Student: The target is the toxin CcdB from Campylobacterota. Its site combines loops, helical and strand residues, and the C-terminal end, and the binder is an antibody Fv.

Target sequence: MAQFDVYPNPNESSAALFPYLVDITNPLHDDLKLRVVVPLCSDGAAIRHLNPIFTIEGKAVYLSVMDIAGVPASLLSKAPVANLSEKHSEIIDAIDFLLNGF

Starting design: VH: EVQLQESGPSLVKPSQTLSLTCSVTGDSITRGFWNWIRKFPGNKLEYMGYIRRSGSTYYNPSLKSRISITRDTSKNQYYLQLNSVTTEDTATYYCARTVGLTGFDYWGQGTTLTVSS VL: DVLMTQTPLSLPVSLGDQASISCRSSQSLVDYHGNLFLEWYLQKPGQSPKLLIYKASNRASGVPDRFSGSGSGTDFTLKISRVEAEDLGVYYCFQGFYYRPTFGAGTKLELK

Structure prediction before any mutation:
């Protein structure tokens, strides 16, 4: 349970489009029982600066920052399949681009 | 009104480091993507890279081992450094701003730099 | 890399003519929302490049409505409905959609 852990999407109705969720919550907030997640999308072309592309379990997916959401920590009960901490600056930069345009 | 102005030497010897400054007025360099573009003799344009709000940089892979883009937010300036230049680096160098998805909306006037013995 | 092919490389015109410049990309520039990430720039003699069109069809601030952009995935067109003397120069298409941004080789719009 670390920042940038990648989880399978537990919502079966959206998992085909969004196979994964990235937990972006800073460890300083681990006591809050909530996590901020960003879905990884498997369909469509990524927008430069907004939707960085990653490879997860051999699949190309992009960070869908427009779909950022708060979820209960209990929703992320399965083992993570990857960790994107090496992509920290790309993820933060995408959120900056969403919020500030730069 | 945003204005960008390139400055630096007009002549650099081969194998030396090219260093240019872009001075920005009318806006903070913490607001935008701050780019370098160059135009070769023969009118070919090449995108070189940027520095953005967070301090993150992007470098064109063709230049990755030689290029560095830095800034001084207190002076509202950003800088281009290109190592190990050759005569093929002779070009007019432009600084330019991008915000959002609107392209390069403000450009400097350009500064011509010649790499020659 | 995404190759940006402009045609023609030189376009002689008379003032008042309609002009049409083509740009073709080697890869699609459309996102899943249908946005086309293609820009057009004009560089007049002795000046810096100036943004004309972004996202294929949106005119930048201060650009006259005689300029229009259109296109689909890989094929893009810039049209000038009535060429004026201030429109002369070199036109570049540009994509910043993929990791390595690239310019077209340019189209020189010049008087016959």
């Amino acid at each position: 349970m670390a920042q940038f852990d990648v989880y399978p999407n537990p919502n079966e109705s959206s998992a085909a489009l969004f196979p994964y969720l990235v937990d972006i919550t800073n460890p300083l907030h681990d006591d809050l029982k909530l996590r901020v997640v960003v879905p990884l999308c498997s369909d469509g072309a990524a927008i430069r600066h907004l939707n960085p592309i990653f490879t997860i379990e051999g699949k190309a997916v992009y960070l869908s920052v427009m779909d950022i959401a708060g979820v209960p920590a209990s929703l992320l009960s399965k083992a993570p399949v990857a960790n994107l901490s090496e992509k920290h600056s790309e993820i933060i930069d995408a959120i900056d681009f969403l919020l500030n345009g730069f | 009104e945003v204005q960008l102005q390139e400055s630096g030497p007009s002549l650099v010897k081969p194998s030396q480091t090219l260093s240019l400054t872009c001075s920005v007025t009318g806006d903070s360099i913490t607001r935008g993507f701050w780019n370098w573009i160059r135009k070769f003799p023969g009118n070919k344009l090449e995108y070189m890279g940027y520095i953005r709000r967070s301090g993150s940089t992007y470098y064109n892979p063709s230049l990755k081992s030689r290029i560095s883009i830095t800034r001084d937010t207190s002076k509202n300036q950003y800088y281009l450094q290109l190592n190990s230049v050759t005569t093929e680096d002779t070009a007019t160098y432009y600084c330019a701003r991008t915000v959002g998805l609107t392209g390069f909306d403000y450009w400097g006037q350009g500064t011509t730099l010649t790499v020659s013995s | 890399d995404v190759l940006m092919t402009q045609t023609p490389l030189s376009l002689p015109v008379s003032l008042g003519d309609q002009a049409s410049i083509s740009c073709r990309s080697s890869q699609s520039l459309v996102d899943y929302h249908g946005n086309l990430f293609l820009e057009w720039y004009l560089q007049k003699p002795g000046q810096s490049p100036k943004l004309l069109i972004y996202k294929a069809s949106n005119r930048a601030s201060g650009v006259p409505d005689r300029f229009s952009g259109s296109g689909s995935g890989t094929d893009f067109t810039l049209k000038i409905s009535r060429v004026e003397a201030e429109d002369l120069g070199v036109y570049y298409c540009f994509q910043g959609f993929y990791y390595r941004p690239t310019f077209g080789a340019g189209t020189k719009l010049e008087l016959k």

How should I read the outcomes?

Tutor: Every structure and change in binding here is predicted, not measured. Numbering runs sequentially along each chain, and binder residues are always marked heavy-chain or light-chain.

Student: The first step is heavy-chain G32E + R53F. What happens?

Tutor: Heavy-chain G32 grazes target F102, while heavy-chain R53 rests against it and forms a salt bridge with target D96. The pair is predicted to destabilize the complex, so the starting design stays. No reliable pose emerges, but removing the positive charge beside target D96 is a plausible cost.

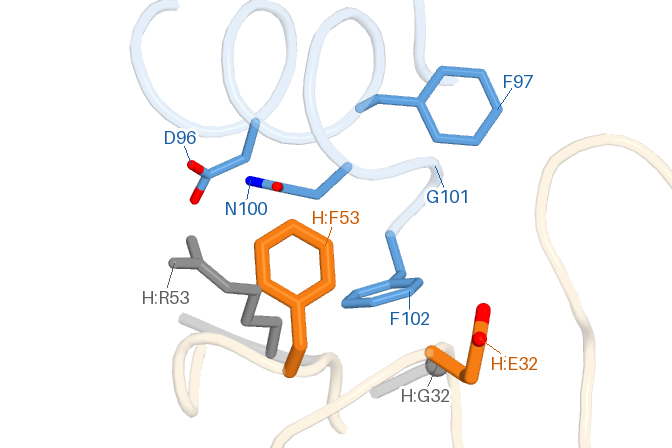
Heavy-chain G32E + R53F overlaid on the earlier pose near target D96 and F102, with old side chains gray, new ones orange and target residues blue. Only one of the repeated predictions is pictured each time, with dashes for its possible hydrogen bonds; the text goes by what most predictions agree on, which may be fewer bonds.

Student: What about heavy-chain G32T alone?

Tutor: This replaces the same glycine at the edge of target F102, and it underperforms in silico, with no dependable pose. Both substitutions would fit a position that needs glycine's small size or backbone freedom, though only this one isolates it.

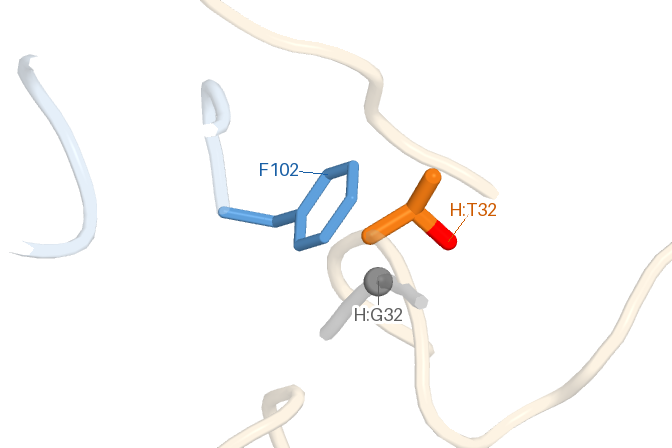
Heavy-chain G32T beside target F102.

Student: And heavy-chain F33I + L101P with light-chain F37L?

Tutor: Heavy-chain F33 lies against target H49, F97 and F102, heavy-chain L101 against target I47 and F97, and light-chain F37 against target I47. The combination underperforms in silico. Its placement is uncertain, but smaller side chains may cover this largely hydrophobic surface poorly, and proline may distort CDR-H3.

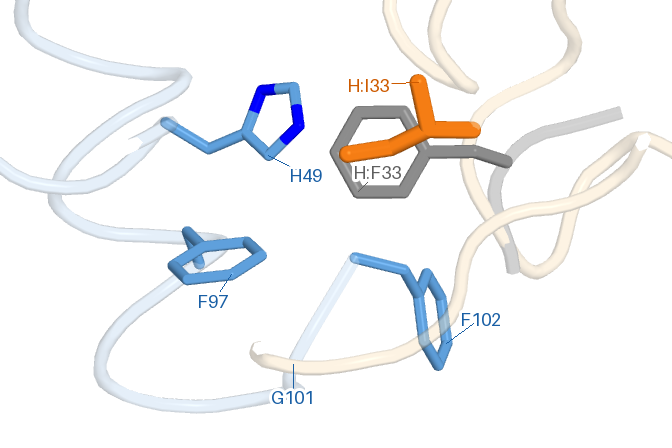
Heavy-chain F33I near target H49, F97 and F102.

Student: How does heavy-chain G100R + light-chain Y99L fare?

Tutor: Both original residues hydrogen-bond through their backbones, heavy-chain G100 to the backbone of target G101 and light-chain Y99 to target R48. The step is predicted to destabilize the complex greatly. Without a trustworthy pose, one can only suspect that arginine crowds the close approach glycine allows.

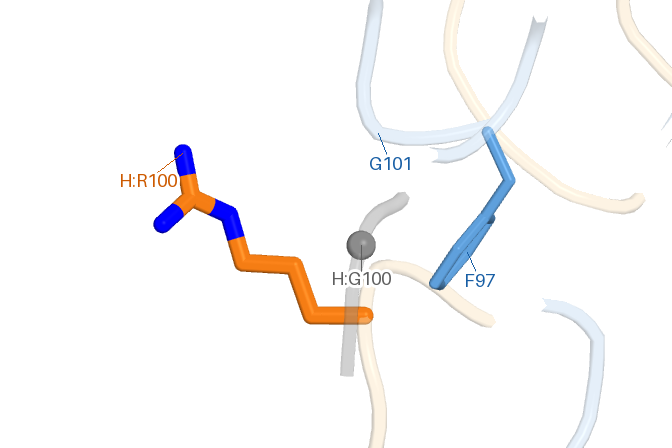
Heavy-chain G100R near target F97 and G101.

Student: What of heavy-chain F33L + G100E with light-chain F37W?

Tutor: These alter the ring against target H49, F97 and F102, the glycine bonded to target G101, and the ring against target I47. The variant underperforms badly in silico and has no convincing pose. Lost aromatic packing, a buried charge or tryptophan's bulk could each contribute.

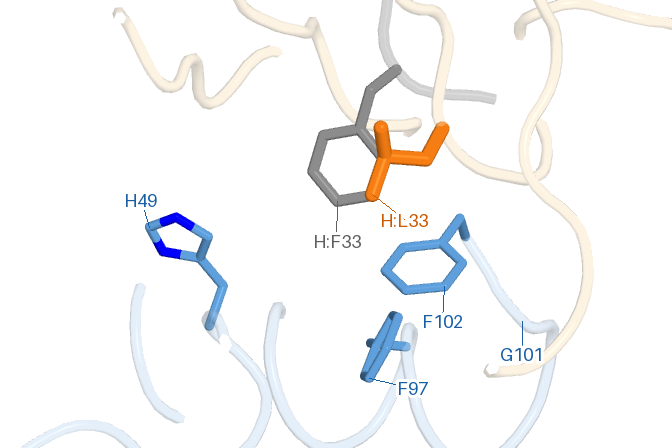
Heavy-chain F33L near target H49, F97 and F102.

Student: Next comes heavy-chain R52Y + V99R with light-chain Y32R. What changes?

Tutor: Heavy-chain R52 forms a salt bridge with target D93 and bonds to its backbone. Heavy-chain V99 skims target G101 and F102, and light-chain Y32 leans on target G44 and Y62. Together the mutations are predicted to stabilize the complex greatly, giving a new best design so far.

Heavy-chain Y52 sits against target D93 and hydrogen-bonds to target D96 and the backbone of target F97. Heavy-chain R99 covers target F102, while light-chain R32 touches target L17 and bonds to target Y62. These gains seem to outweigh losing the salt bridge, heavy-chain G100's backbone bond and heavy-chain F33's contact with target F102, but no single mutation can take the credit.

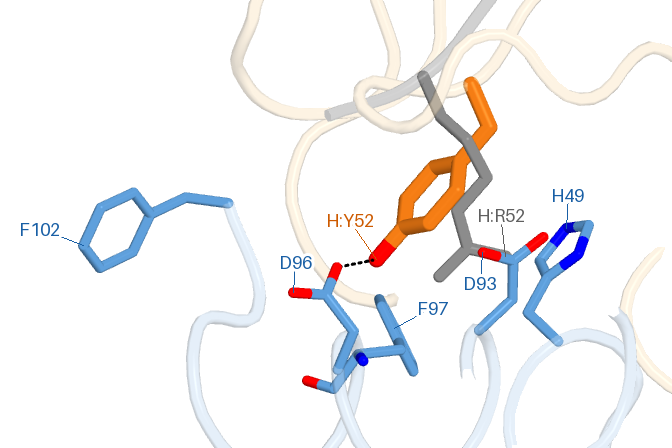
Heavy-chain R52Y near target D93, D96 and F97.

Student: On that design, what does light-chain F97L do?

Tutor: Light-chain F97 now shares a backbone hydrogen bond with target R48 and rests on target H49. Leucine is predicted to destabilize the complex sharply and is not kept. It contacts target A45, A46 and I47 instead, while light-chain Y98 loses target A45 and A46, and heavy-chain R99 loses target F102. CDR-L3 may settle differently, with effects across the interface.

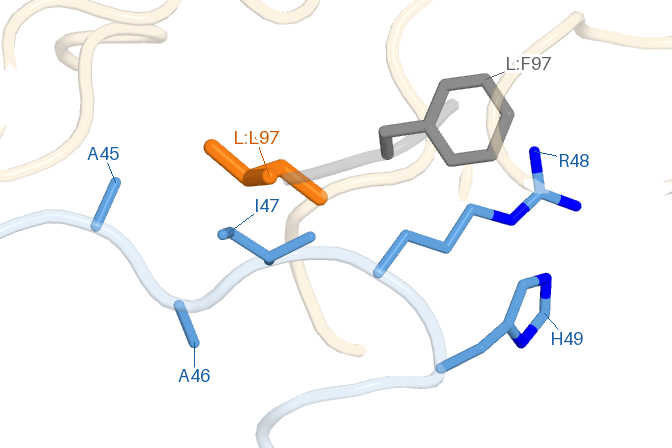
Light-chain F97L beside the target loop from A45 to H49.

Student: And heavy-chain L101F + light-chain G96N?

Tutor: Heavy-chain L101 nestles against target I47 and F97, and the backbone of light-chain G96 bonds to target R48. This pair underperforms by a wide margin in silico. The new residues keep those partners and some contacts appear elsewhere, but light-chain F97 loses target R48 and H49, and light-chain R32 loses target L17. The added bulk may displace neighboring loops.

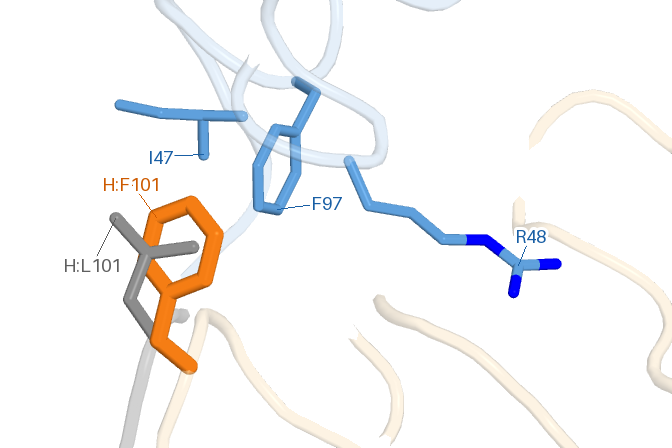
Heavy-chain L101F near target I47, R48 and F97.

Student: What happens with heavy-chain Y50W?

Tutor: The tyrosine lies against target H49, and replacing it is predicted to destabilize the complex strongly. Tryptophan still touches that histidine, and contacts form elsewhere, including with target F18 and I47. However, light-chain G96 and F97 lose their backbone bonds to target R48, so the larger ring probably disturbs how CDR-L3 meets this loop.

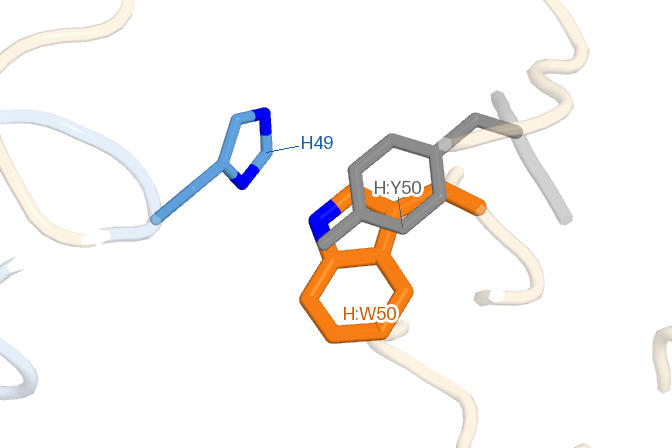
Heavy-chain Y50W beside target H49.

Student: How about heavy-chain R31L + Y52L with light-chain Y99L?

Tutor: Heavy-chain R31 contacts target F102, heavy-chain Y52 bonds to target D96 and F97, and light-chain Y99 only brushes target R48. In silico the variant underperforms severely, and its pose is unresolved. Leucine cannot reproduce tyrosine's side-chain hydrogen bonds, which may be part of the cost.

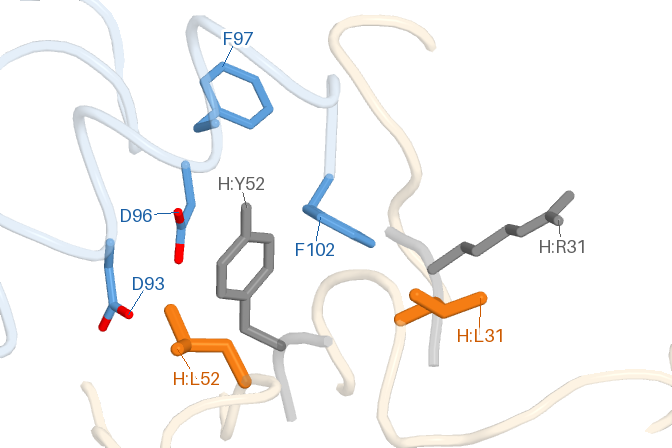
Heavy-chain R31L + Y52L near target D93, D96, F97 and F102.

Student: And heavy-chain G100D with light-chain D31Y + N35S?

Tutor: Heavy-chain G100 lightly contacts target F97 and G101, light-chain D31 meets target A45, and light-chain N35 grazes target I47. The set is predicted to destabilize the complex greatly, again without a reliable pose. Every step replacing this glycine has fared poorly, suggesting limited room, although other mutations always came along.

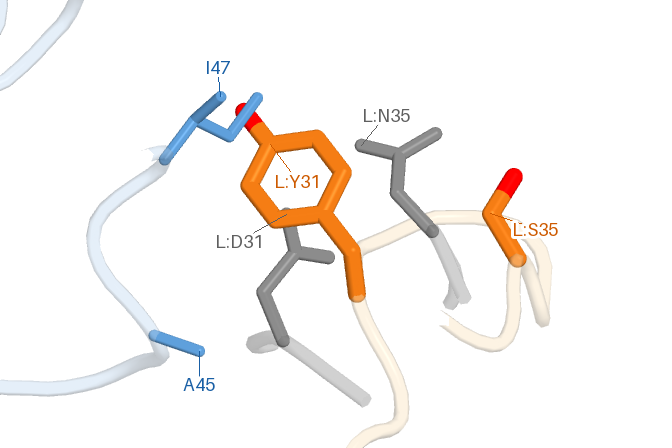
Light-chain D31Y + N35S near target A45 and I47.

Student: What does heavy-chain F104Y do?

Tutor: That phenylalanine has no consistent contact with the target. The mutation underperforms heavily in silico. Tyrosine makes no lasting contact either, while light-chain R32 trades target L17 for a salt bridge with target D67, and light-chain F97 loses target H49. Direct contacts do not explain the result; the hydroxyl might upset packing beneath CDR-H3.

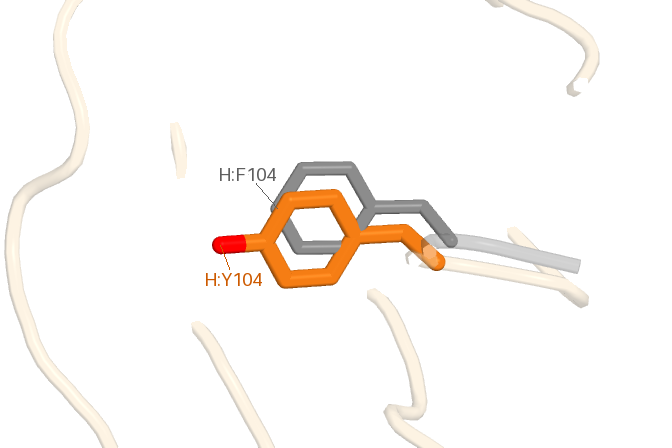
Heavy-chain F104Y, with no target residue near enough to draw.

Student: What about heavy-chain T98E + light-chain F97L?

Tutor: Heavy-chain T98 has no regular partner on the target, while light-chain F97 engages target R48 and H49. The pair outperforms in silico and becomes the best design so far. Heavy-chain E98 forms a salt bridge with target R48 and a hydrogen bond with target H49. Light-chain L97 touches target A45, light-chain V30 bonds to that alanine's backbone, and light-chain R32 adds target F18 and S64. A few contacts go, including heavy-chain Y52's bond to target F97.

Since the leucine alone was unfavorable on the same background, glutamate likely drives the gain, holding target R48 and H49 with a complementary acidic side chain.

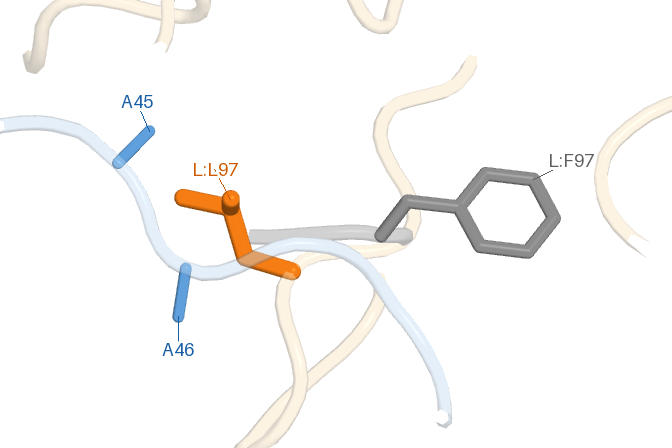
Light-chain F97L near target A45 and A46, with the old binder overlaid on the new pose.

Student: From there, how does light-chain L97F + Y98M fare?

Tutor: Light-chain L97 rests on target A45, and light-chain Y98 just reaches target I53. The change is predicted to destabilize the complex and is dropped. Phenylalanine contacts target A45 and A46 without regaining target R48 or H49, and methionine stays marginal at target I53. These contacts leave the decline unexplained.

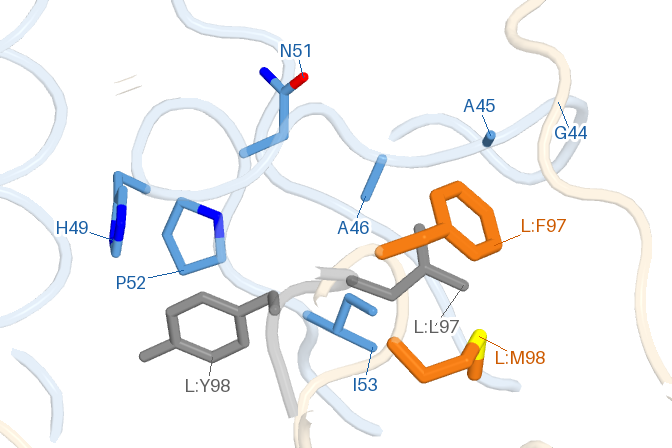
Light-chain L97F + Y98M near target A45, A46 and I53.

Student: And light-chain Y98Q?

Tutor: It replaces that same tyrosine on the fringe of target I53. This mutation is predicted to stabilize the complex and is carried forward. Light-chain Q98 fits against target A46, R48, N51, P52 and I53, pairs its backbone with that of target A46, and bonds to the backbone of target H49. Heavy-chain Y52 also regains its bond to target F97. A slender polar side chain probably suits this loop's exposed backbone better than a ring or methionine does.

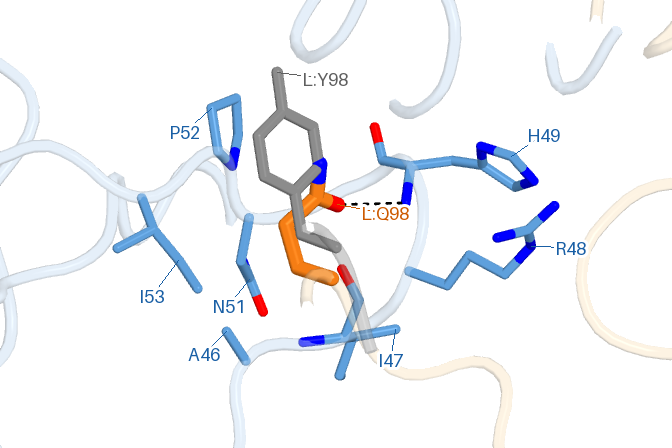
Light-chain Y98Q among target A46, R48, H49, N51, P52 and I53.

Student: What happens with heavy-chain S56T and light-chain F37Y + Y99I?

Tutor: Heavy-chain S56 hydrogen-bonds to target D93, light-chain F37 contacts target I47, and light-chain Y99 now lies on target I53. The combination underperforms in silico. Each replacement keeps its partner, but light-chain L97 loses target A45, and the bonds from light-chain Q98 to target A46 and heavy-chain Y52 to target F97 disappear. Modest shape changes may together shift the fit.

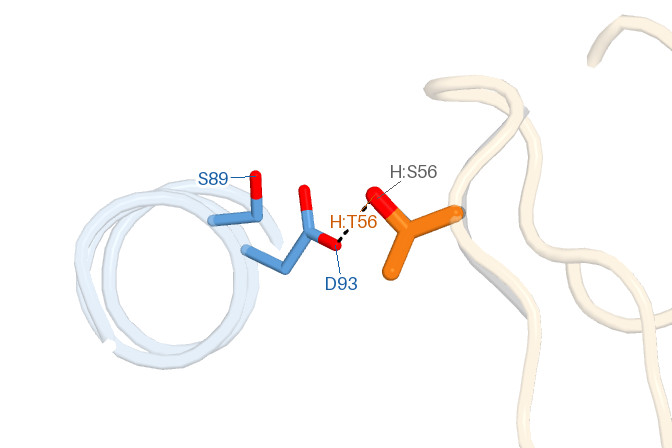
Heavy-chain S56T near target S89 and D93.

Student: Which design comes out best overall?

Tutor: It carries heavy-chain R52Y + T98E + V99R and light-chain Y32R + F97L + Y98Q. It far outperforms the starting design in silico, and its interface is predicted with confidence.

Final design: VH: EVQLQESGPSLVKPSQTLSLTCSVTGDSITRGFWNWIRKFPGNKLEYMGYIYRSGSTYYNPSLKSRISITRDTSKNQYYLQLNSVTTEDTATYYCARERGLTGFDYWGQGTTLTVSS VL: DVLMTQTPLSLPVSLGDQASISCRSSQSLVDRHGNLFLEWYLQKPGQSPKLLIYKASNRASGVPDRFSGSGSGTDFTLKISRVEAEDLGVYYCFQGLQYRPTFGAGTKLELK

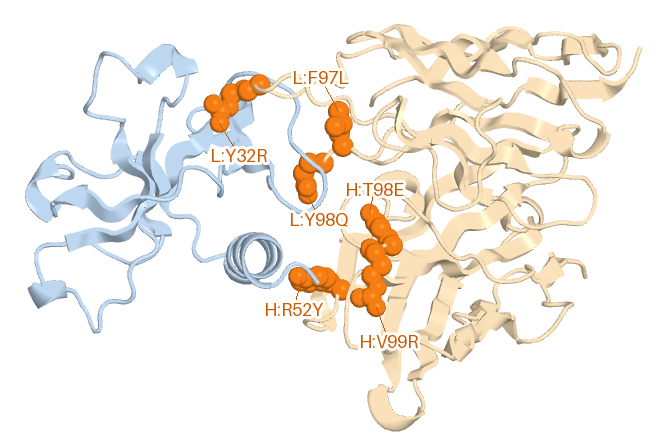
The whole final complex, with the target pale blue, the binder pale orange and side chains that differ from the start as orange spheres.

Student: So what does this target want from a binder?

Tutor: Around target R48 and H49, the predictions favor polar partners: an acid at heavy-chain 98 and a slim amide at light-chain 98 that reaches the loop's backbone. For target D93 and D96, they favor hydrogen-bond donors and a positive charge, supplied by heavy-chain Y52, R53, S54 and S56. Long arginines serve at light-chain 32, reaching target Y62, S64 and D67, and at heavy-chain 99, against target F102, although these two and heavy-chain Y52 are supported only as a group. Hydrophobic cover for target I47 and F97 comes from heavy-chain F33 and L101 and light-chain F37.

The predictions disfavor threonine at heavy-chain 32, tryptophan at heavy-chain 50, tyrosine at heavy-chain 104, and light-chain L97 without heavy-chain E98. Less certainly, since those mutations came in combinations, they favor keeping heavy-chain G100 and leaving the hydrophobic side chains at their present size.